# Designing a minibinder for restriction endonuclease subunit S

Our target was restriction endonuclease subunit S from Bacillota.

Target sequence: MSLRFSDVFSLQMGKTPARNNPAYWGGTQNWISISDMNDKYISKTREQISDAAISETGIKLVPKGTVIMSFKLSIGKVSITAEDTYTNEAIMAFINKGIYDIDNDYLYHYLKAQDWSVGSNKAVKGSTLNKSVLEKRDISFPSKTEQQKISYKLNLADEAISRCRQIEDTLDQLIKSREVGEMLTTSREVAA

Starting binder: MEELKKILKEDFEFLYDILKSESEIARRFLEKKLKESNSPLIKEFLKAVIEGDEEAFKKFLEKI

This is the structural model for those sequences.
């Protein structure tokens, strides 16, 4: 029997507290928007909300270690919360119900690997996912041991690709620094 | 600079070995990285892995 996302997860949308109420903004509680979703782990956000925003709007906490995904606008950005946080309504939190063993790193890679344009309801061109569609989507997963094996390899691959990029940037900087030094040496020699 | 190039080659060799899988999740991982990357070097590498072209990969390493 196939499982649906709703059989495994409680899907939780965030909220945007009223923008025209300055009492809601500038507090101490992180509030994630899609523009914050640039890394695997999120611990800081551009905007924060206040305790008043939380109590008055009923926005729900997303616990530390929760896999979140953008499902409106820029669909398919995936991150893991590094701290207790809040999100806007364009981001879905995947709260495990505790019925099935799903590794968080596996879920992270699984969601990133999905084709979110496939299996949607009859999509009007430009249509996005909604909570109901996501809840009904089929999910399958191997054993916990196999999930961990896949996650390990893909985590290593992510790290190595990032290191290759950093080395490439460093090599480019070294080449530029040598070129600037040669220009400065030449200029000093001519000025004599 | 020569030590950085050696590390870079070793990283690409490692990546080629672990990513030349036929699993659907690994293939989609590669396709996503190809679309997201703005580095011509990393794109050339990813294309070699996706296509399974060992000769293209060896030539790629020689360029480093």
């Amino acid at each position: 029997m196939s499982l649906r996302f709703s059989d495994v997860f409680s899907l939780q949308m965030g909220k945007t507290p009223a923008r025209n109420n300055p009492a809601y903004w500038g507090g101490t509680q992180n509030w994630i928007s899609i523009s914050d979703m640039n890394d695997k782990y999120i611990s800081k956000t551009r905007e924060q909300i206040s305790d008043a925003a939380i109590s008055e709007t009923g926005i729900k906490l997303v616990p530390k270690g929760t896999v979140i995904m953008s499902f409106k606008l820029s669909i398919g950005k995936v991150s893991i919360t590094a701290e207790d946080t809040y999100t806007n309504e364009a981001i879905m939190a995947f709260i495990n119900k505790g019925i099935y063993d799903i590794d968080n790193d596996y879920l992270y890679h699984y969601l990133k690997a999905q084709d979110w344009s496939v299996g949607s309801n009859k999509a009007v061109k430009g249509s996005t996912l909604n909570k109901s569609v996501l809840e009904k989507r089929d999910i399958s997963f191997p054993s916990k041991t196999e999930q961990q094996k896949i996650s390990y390899k893909l985590n290593l691959a992510d790290e190595a690709i990032s290191r290759c990029r950093q080395i490439e940037d460093t090599l480019d900087q070294l080449i530029k620094s040598r070129e600037v030094g040669e220009m400065l040496t030449t200029s000093r020699e001519v000025a004599a | 600079m020569e030590e950085l190039k050696k590390i870079l080659k070793e990283d690409f060799e490692f990546l080629y070995d672990i990513l030349k899988s036929e699993s659907e999740i690994a293939r989609r991982f590669l396709e996503k990285k190809l679309k997201e990357s703005n580095s011509p070097l990393i794109k050339e590498f990813l294309k070699a892995v996706i296509e399974g072209d060992e000769e293209a990969f060896k030539k790629f390493l020689e360029k480093i």

Every structure and binding effect here was predicted by computer, not measured in a laboratory.

## Around the target's Arg165 and Glu168

We began with p.Leu41Phe, in the binder's third helix, where leucine rested against the target's Glu168. Predicted affinity was far lower. The phenylalanine only grazed Glu168, suggesting that a rigid ring fitted this spot poorly.

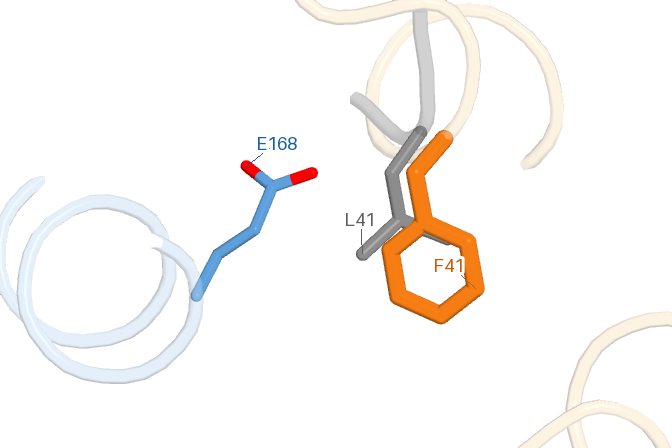
The p.Leu41Phe substitution beside target Glu168, with the old side chain gray, the new one orange and the target blue. Only one of the repeated predictions is pictured each time, with dashes for its possible hydrogen bonds; the description keeps to bonds found in a majority of the models.

In p.Ser23Asn+p.Ile42Leu, the loop serine had no lasting target contact, while the third-helix isoleucine touched the target's Arg165. Predicted binding was about the same, and the parent sequence stayed. Asn23 brushed target Ile150, and Leu42 reached target Ile161, Cys164 and Arg165, but losses along the binder's first helix may have offset those gains.

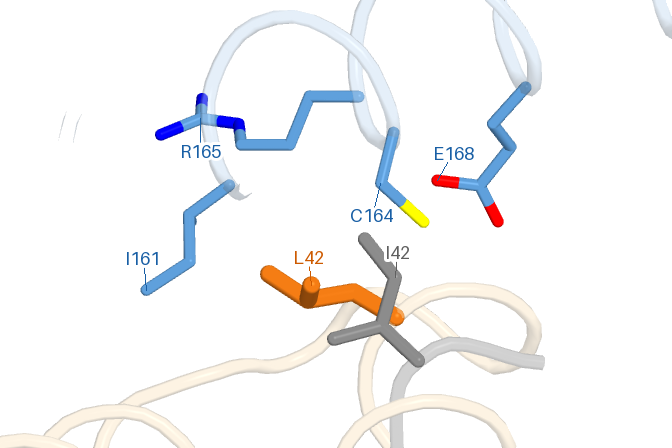
Binder p.Ile42Leu with target Ile161, Cys164, Arg165 and Glu168.

Next came p.Ala26Ile+p.Asn38Asp. The alanine, in the second helix, scarcely reached target Leu154, and the loop asparagine hydrogen-bonded to target Arg165. The pair was expected to enhance affinity, and this candidate became the parent sequence. Ile26 now sat against Leu154 and Asp38 formed a salt bridge with Arg165, although binder Arg28 lost its hydrogen bond to the backbone of target Ala113. Fuller hydrophobic packing, charge pairing or both could have been responsible.

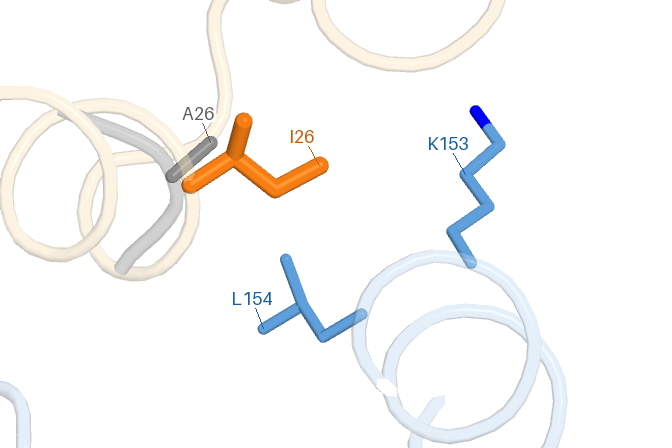
Binder p.Ala26Ile near target Lys153 and Leu154.

## The hydrophobic surface around the target's Leu154

The substitution p.Ile25Leu changed a second-helix residue lying among the target's Tyr106, His109, Tyr110, Ile150 and Leu154. Predicted binding was stronger, and Leu25 joined the parent sequence. It touched the same residues, while binder Ser23 and Ile26 gained contact with target Ile150 and binder Arg28 left target Ala113. Moving the side chain's branch point outward perhaps let the helix settle more comfortably.

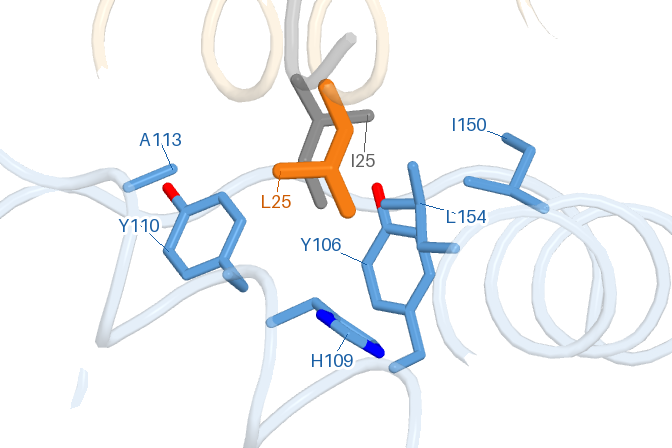
Binder p.Ile25Leu among target Tyr106, His109, Tyr110, Ile150 and Leu154.

What about p.Leu15Ile+p.Phe29Leu? Leu15, in the binder's first helix, met target Ala157, Ala160 and Ile161; Phe29, in its second, covered target Leu154, Ala157, Asp158 and Ile161. The combination was predicted to be very harmful. The binder shifted, with Ile15 on target Leu156 and Ala160, and Leu29 on target His109, Ala113 and Leu154. Both had left Ala157 and Ile161, which probably loosened the center of the interface, though neither substitution could be blamed alone.

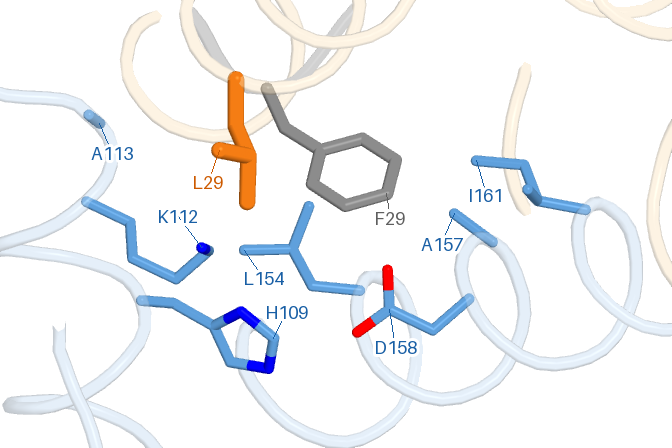
Binder p.Phe29Leu with target His109, Ala113, Leu154, Ala157, Asp158 and Ile161.

Then p.Ser23Asn returned by itself, at a loop serine that now leaned on target Ile150. Predicted affinity hardly moved, and serine was retained. Asparagine kept that contact, though binder Ile26 lost target Ile150 and Leu154. The loop apparently accepted either small polar residue.

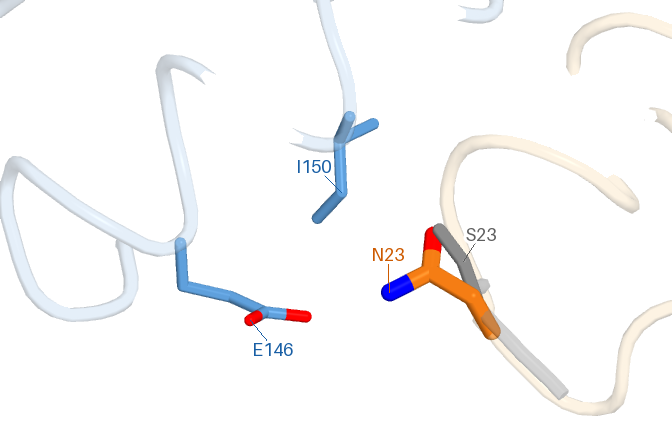
Binder p.Ser23Asn beside target Glu146 and Ile150.

With p.Phe29Tyr, a hydroxyl was added to the ring spanning target Leu154, Ala157, Asp158 and Ile161. This was predicted to be harmless but no improvement, so it was not adopted. Tyrosine preserved the packing and hydrogen-bonded to Asp158's side chain and backbone, while binder Lys33 lost target Ile161. New hydrogen bonds must repay the cost of shedding water, and these may only have broken even.

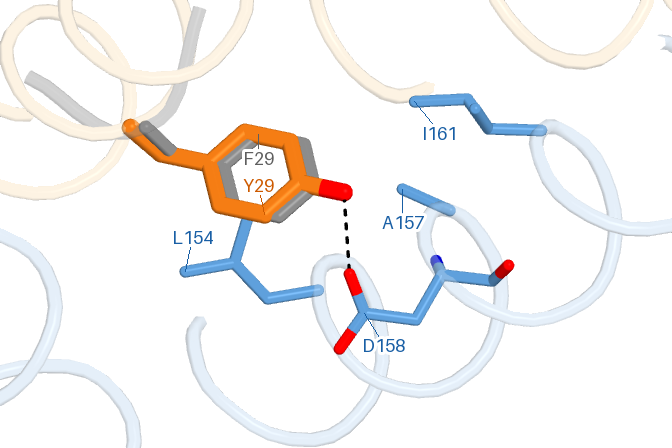
Binder p.Phe29Tyr against target Leu154, Ala157, Asp158 and Ile161.

The candidate p.Leu4Met+p.Leu25Ser altered both ends of the interface. First-helix Leu4 touched target Ile167, Thr170 and Leu171, and Leu25 occupied the target patch that included Tyr106, Tyr110 and Leu154. Predicted binding was much weaker. In a shifted arrangement, Met4 kept only Ile167, and Ser25 merely skimmed target Glu146 and Ile150. A small polar serine plausibly could not fill the hydrophobic patch, but the methionine may also have contributed.

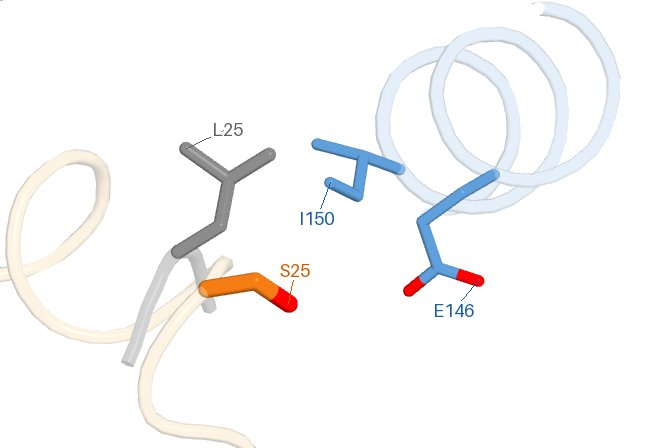
Binder p.Leu25Ser near target Glu146 and Ile150, with the old binder overlaid on the new pose.

## Along the binder's first helix

In p.Leu8Trp+p.Ile18Phe, the leucine had contacted target Cys164 and Ile167, and the isoleucine target Lys153, Leu156 and Ala157. These substitutions were expected to reduce affinity sharply. Trp8 added target Leu171, while Phe18 traded Ala157 for target Tyr152 and hydrogen-bonded through its backbone to Lys153. Yet binder Met1, Ile7 and Asp11 each lost contact with a target partner, so one or both bulky rings may have disturbed the fit between the helices.

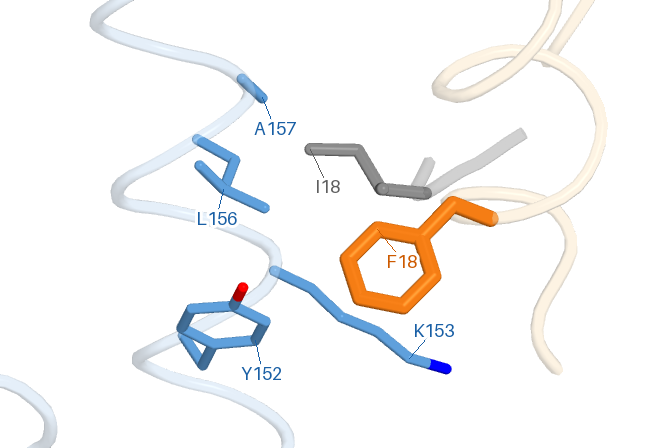
Binder p.Ile18Phe with target Tyr152, Lys153, Leu156 and Ala157.

The substitution p.Leu15Arg replaced the leucine facing target Ala157, Ala160 and Ile161. Predicted affinity came out far lower. Arginine touched target Leu156 and Ala160, hydrogen-bonded to Leu156's backbone and formed a salt bridge with target Glu159, but lay near the target's positive Arg163. The binder shifted, and position 15 lost Ala157 and Ile161, as it had in the Ile15 candidate. That suggested a need for leucine's shape as well as its nonpolar character.

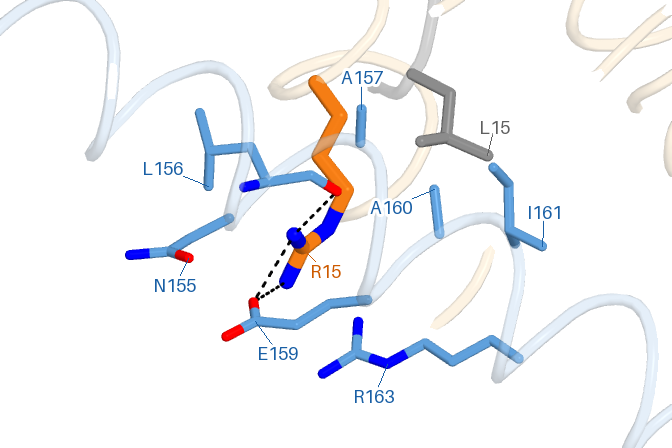
Binder p.Leu15Arg among target Leu156, Ala157, Glu159, Ala160, Ile161 and Arg163.

## From the target's Glu168 to its Ala157

Back in the third helix, p.Leu41Met changed the residue resting on target Glu168. Predicted binding was essentially unchanged, and the parent sequence stood. Methionine maintained the contact, so a flexible aliphatic chain seemed to fit where phenylalanine had not.

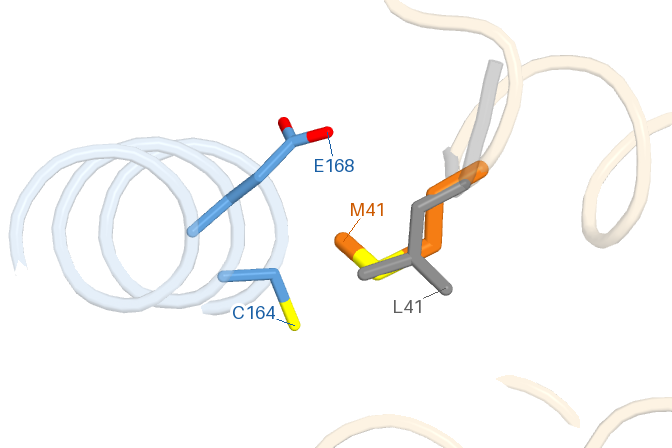
Binder p.Leu41Met beside target Cys164 and Glu168.

In the first helix, p.Leu19Met replaced a leucine touching target Ala157. It was predicted to be harmful. Methionine found no stable contact, and other packing rearranged, with both gains and losses. Its flexible chain may have held the small alanine surface less well than branched leucine did.

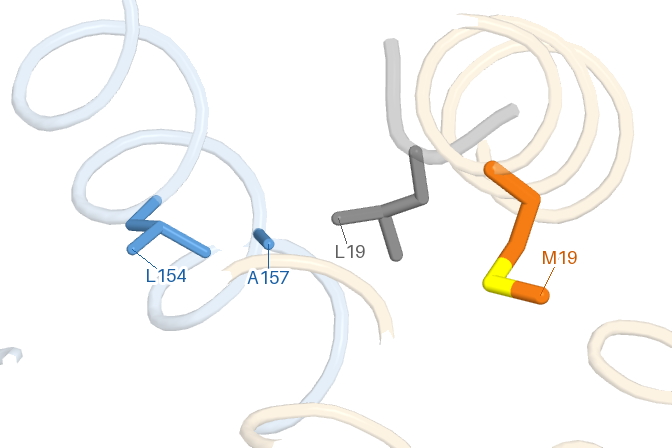
Binder p.Leu19Met near target Leu154 and Ala157.

The loop substitution p.Ser39Lys removed a serine that lay against target Arg165 and hydrogen-bonded to target Glu168. Predicted affinity stayed about level, and the change was not carried forward. Lysine touched both residues and formed a salt bridge with target Asp169, perhaps just exchanging one polar interaction for another.

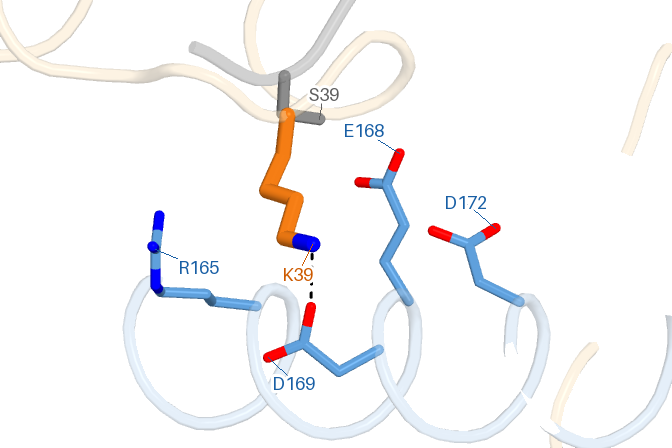
Binder p.Ser39Lys with target Arg165, Glu168, Asp169 and Asp172.

And the opposite charge, p.Ser39Asp, at that same serine beside target Arg165 and Glu168? Predicted binding was weaker. Aspartate made a salt bridge with Arg165 but sat close to the negative Glu168, and repulsion probably outweighed the attraction. Binder Leu15 and Ile18 also lost some packing.

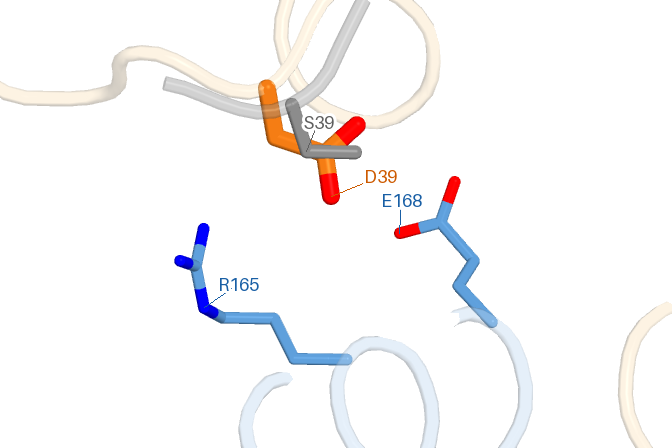
Binder p.Ser39Asp beside target Arg165 and Glu168.

In p.Leu8Tyr+p.Phe29Ser, the leucine had met target Cys164 and Ile167, and the phenylalanine target Leu154, Ala157, Asp158 and Ile161. Together they were expected to reduce affinity greatly. The binder moved, leaving Tyr8 with only Ile167 and Ser29 with only Leu154. Losing the broad ring at position 29 was a likely cause, though it could not be separated from the added bulk at position 8.

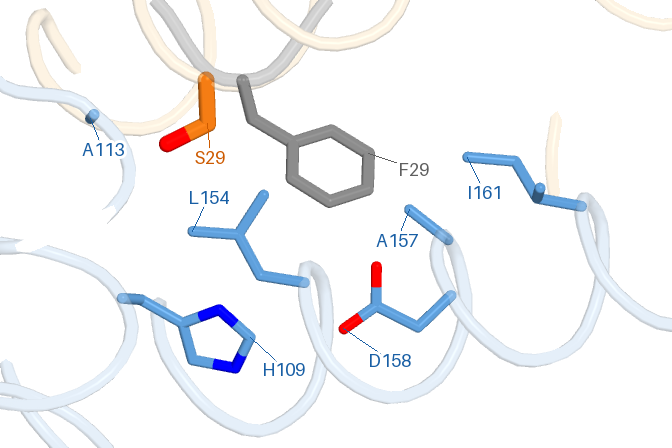
Binder p.Phe29Ser with target Leu154, Ala157, Asp158 and Ile161.

## The interface as a whole

The best design carried p.Ile25Leu+p.Ala26Ile+p.Asn38Asp. Its predicted affinity was far higher than the starting binder's, and its interface was modelled with confidence.

Final binder: MEELKKILKEDFEFLYDILKSESELIRRFLEKKLKESDSPLIKEFLKAVIEGDEEAFKKFLEKI

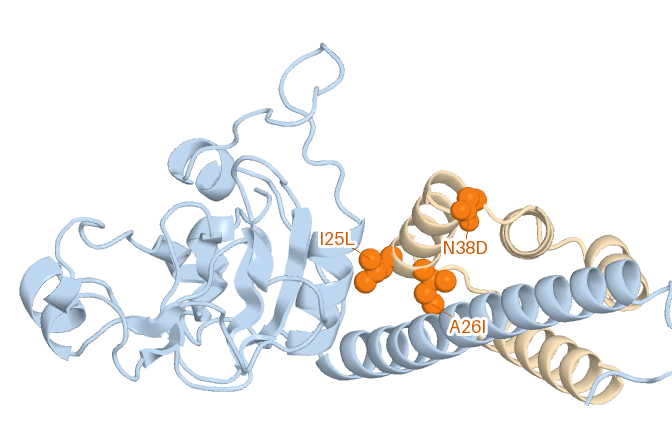
The whole final complex, with the target pale blue, the binder pale orange and the side chains changed from the start as orange spheres.

So what did this target want? The predictions favored aliphatic side chains at binder positions 4, 8, 15, 18 and 19, along the target helix from Lys153 to Leu171, with the clearest evidence for leucine at 15 and 19. On the binder's second helix, they favored leucine at 25 and an aromatic ring, phenylalanine or tyrosine, at 29. Binder Ile26 against target Leu154 and binder Asp38 opposite target Arg165 were favored as a pair. Salt bridges from binder Asp11 and Lys33 to target Arg163 and Asp158, respectively, remained but were never varied.

Binder position 39 tolerated serine or lysine, and 41 leucine or methionine. The predictions disfavored arginine at 15, methionine at 19, aspartate at 39 and phenylalanine at 41. Paired substitutions also argued, less directly, against bulky rings at 8 and 18 and serine at 25 or 29. Added polar bonds did not rescue predicted affinity when the hydrophobic fit was lost.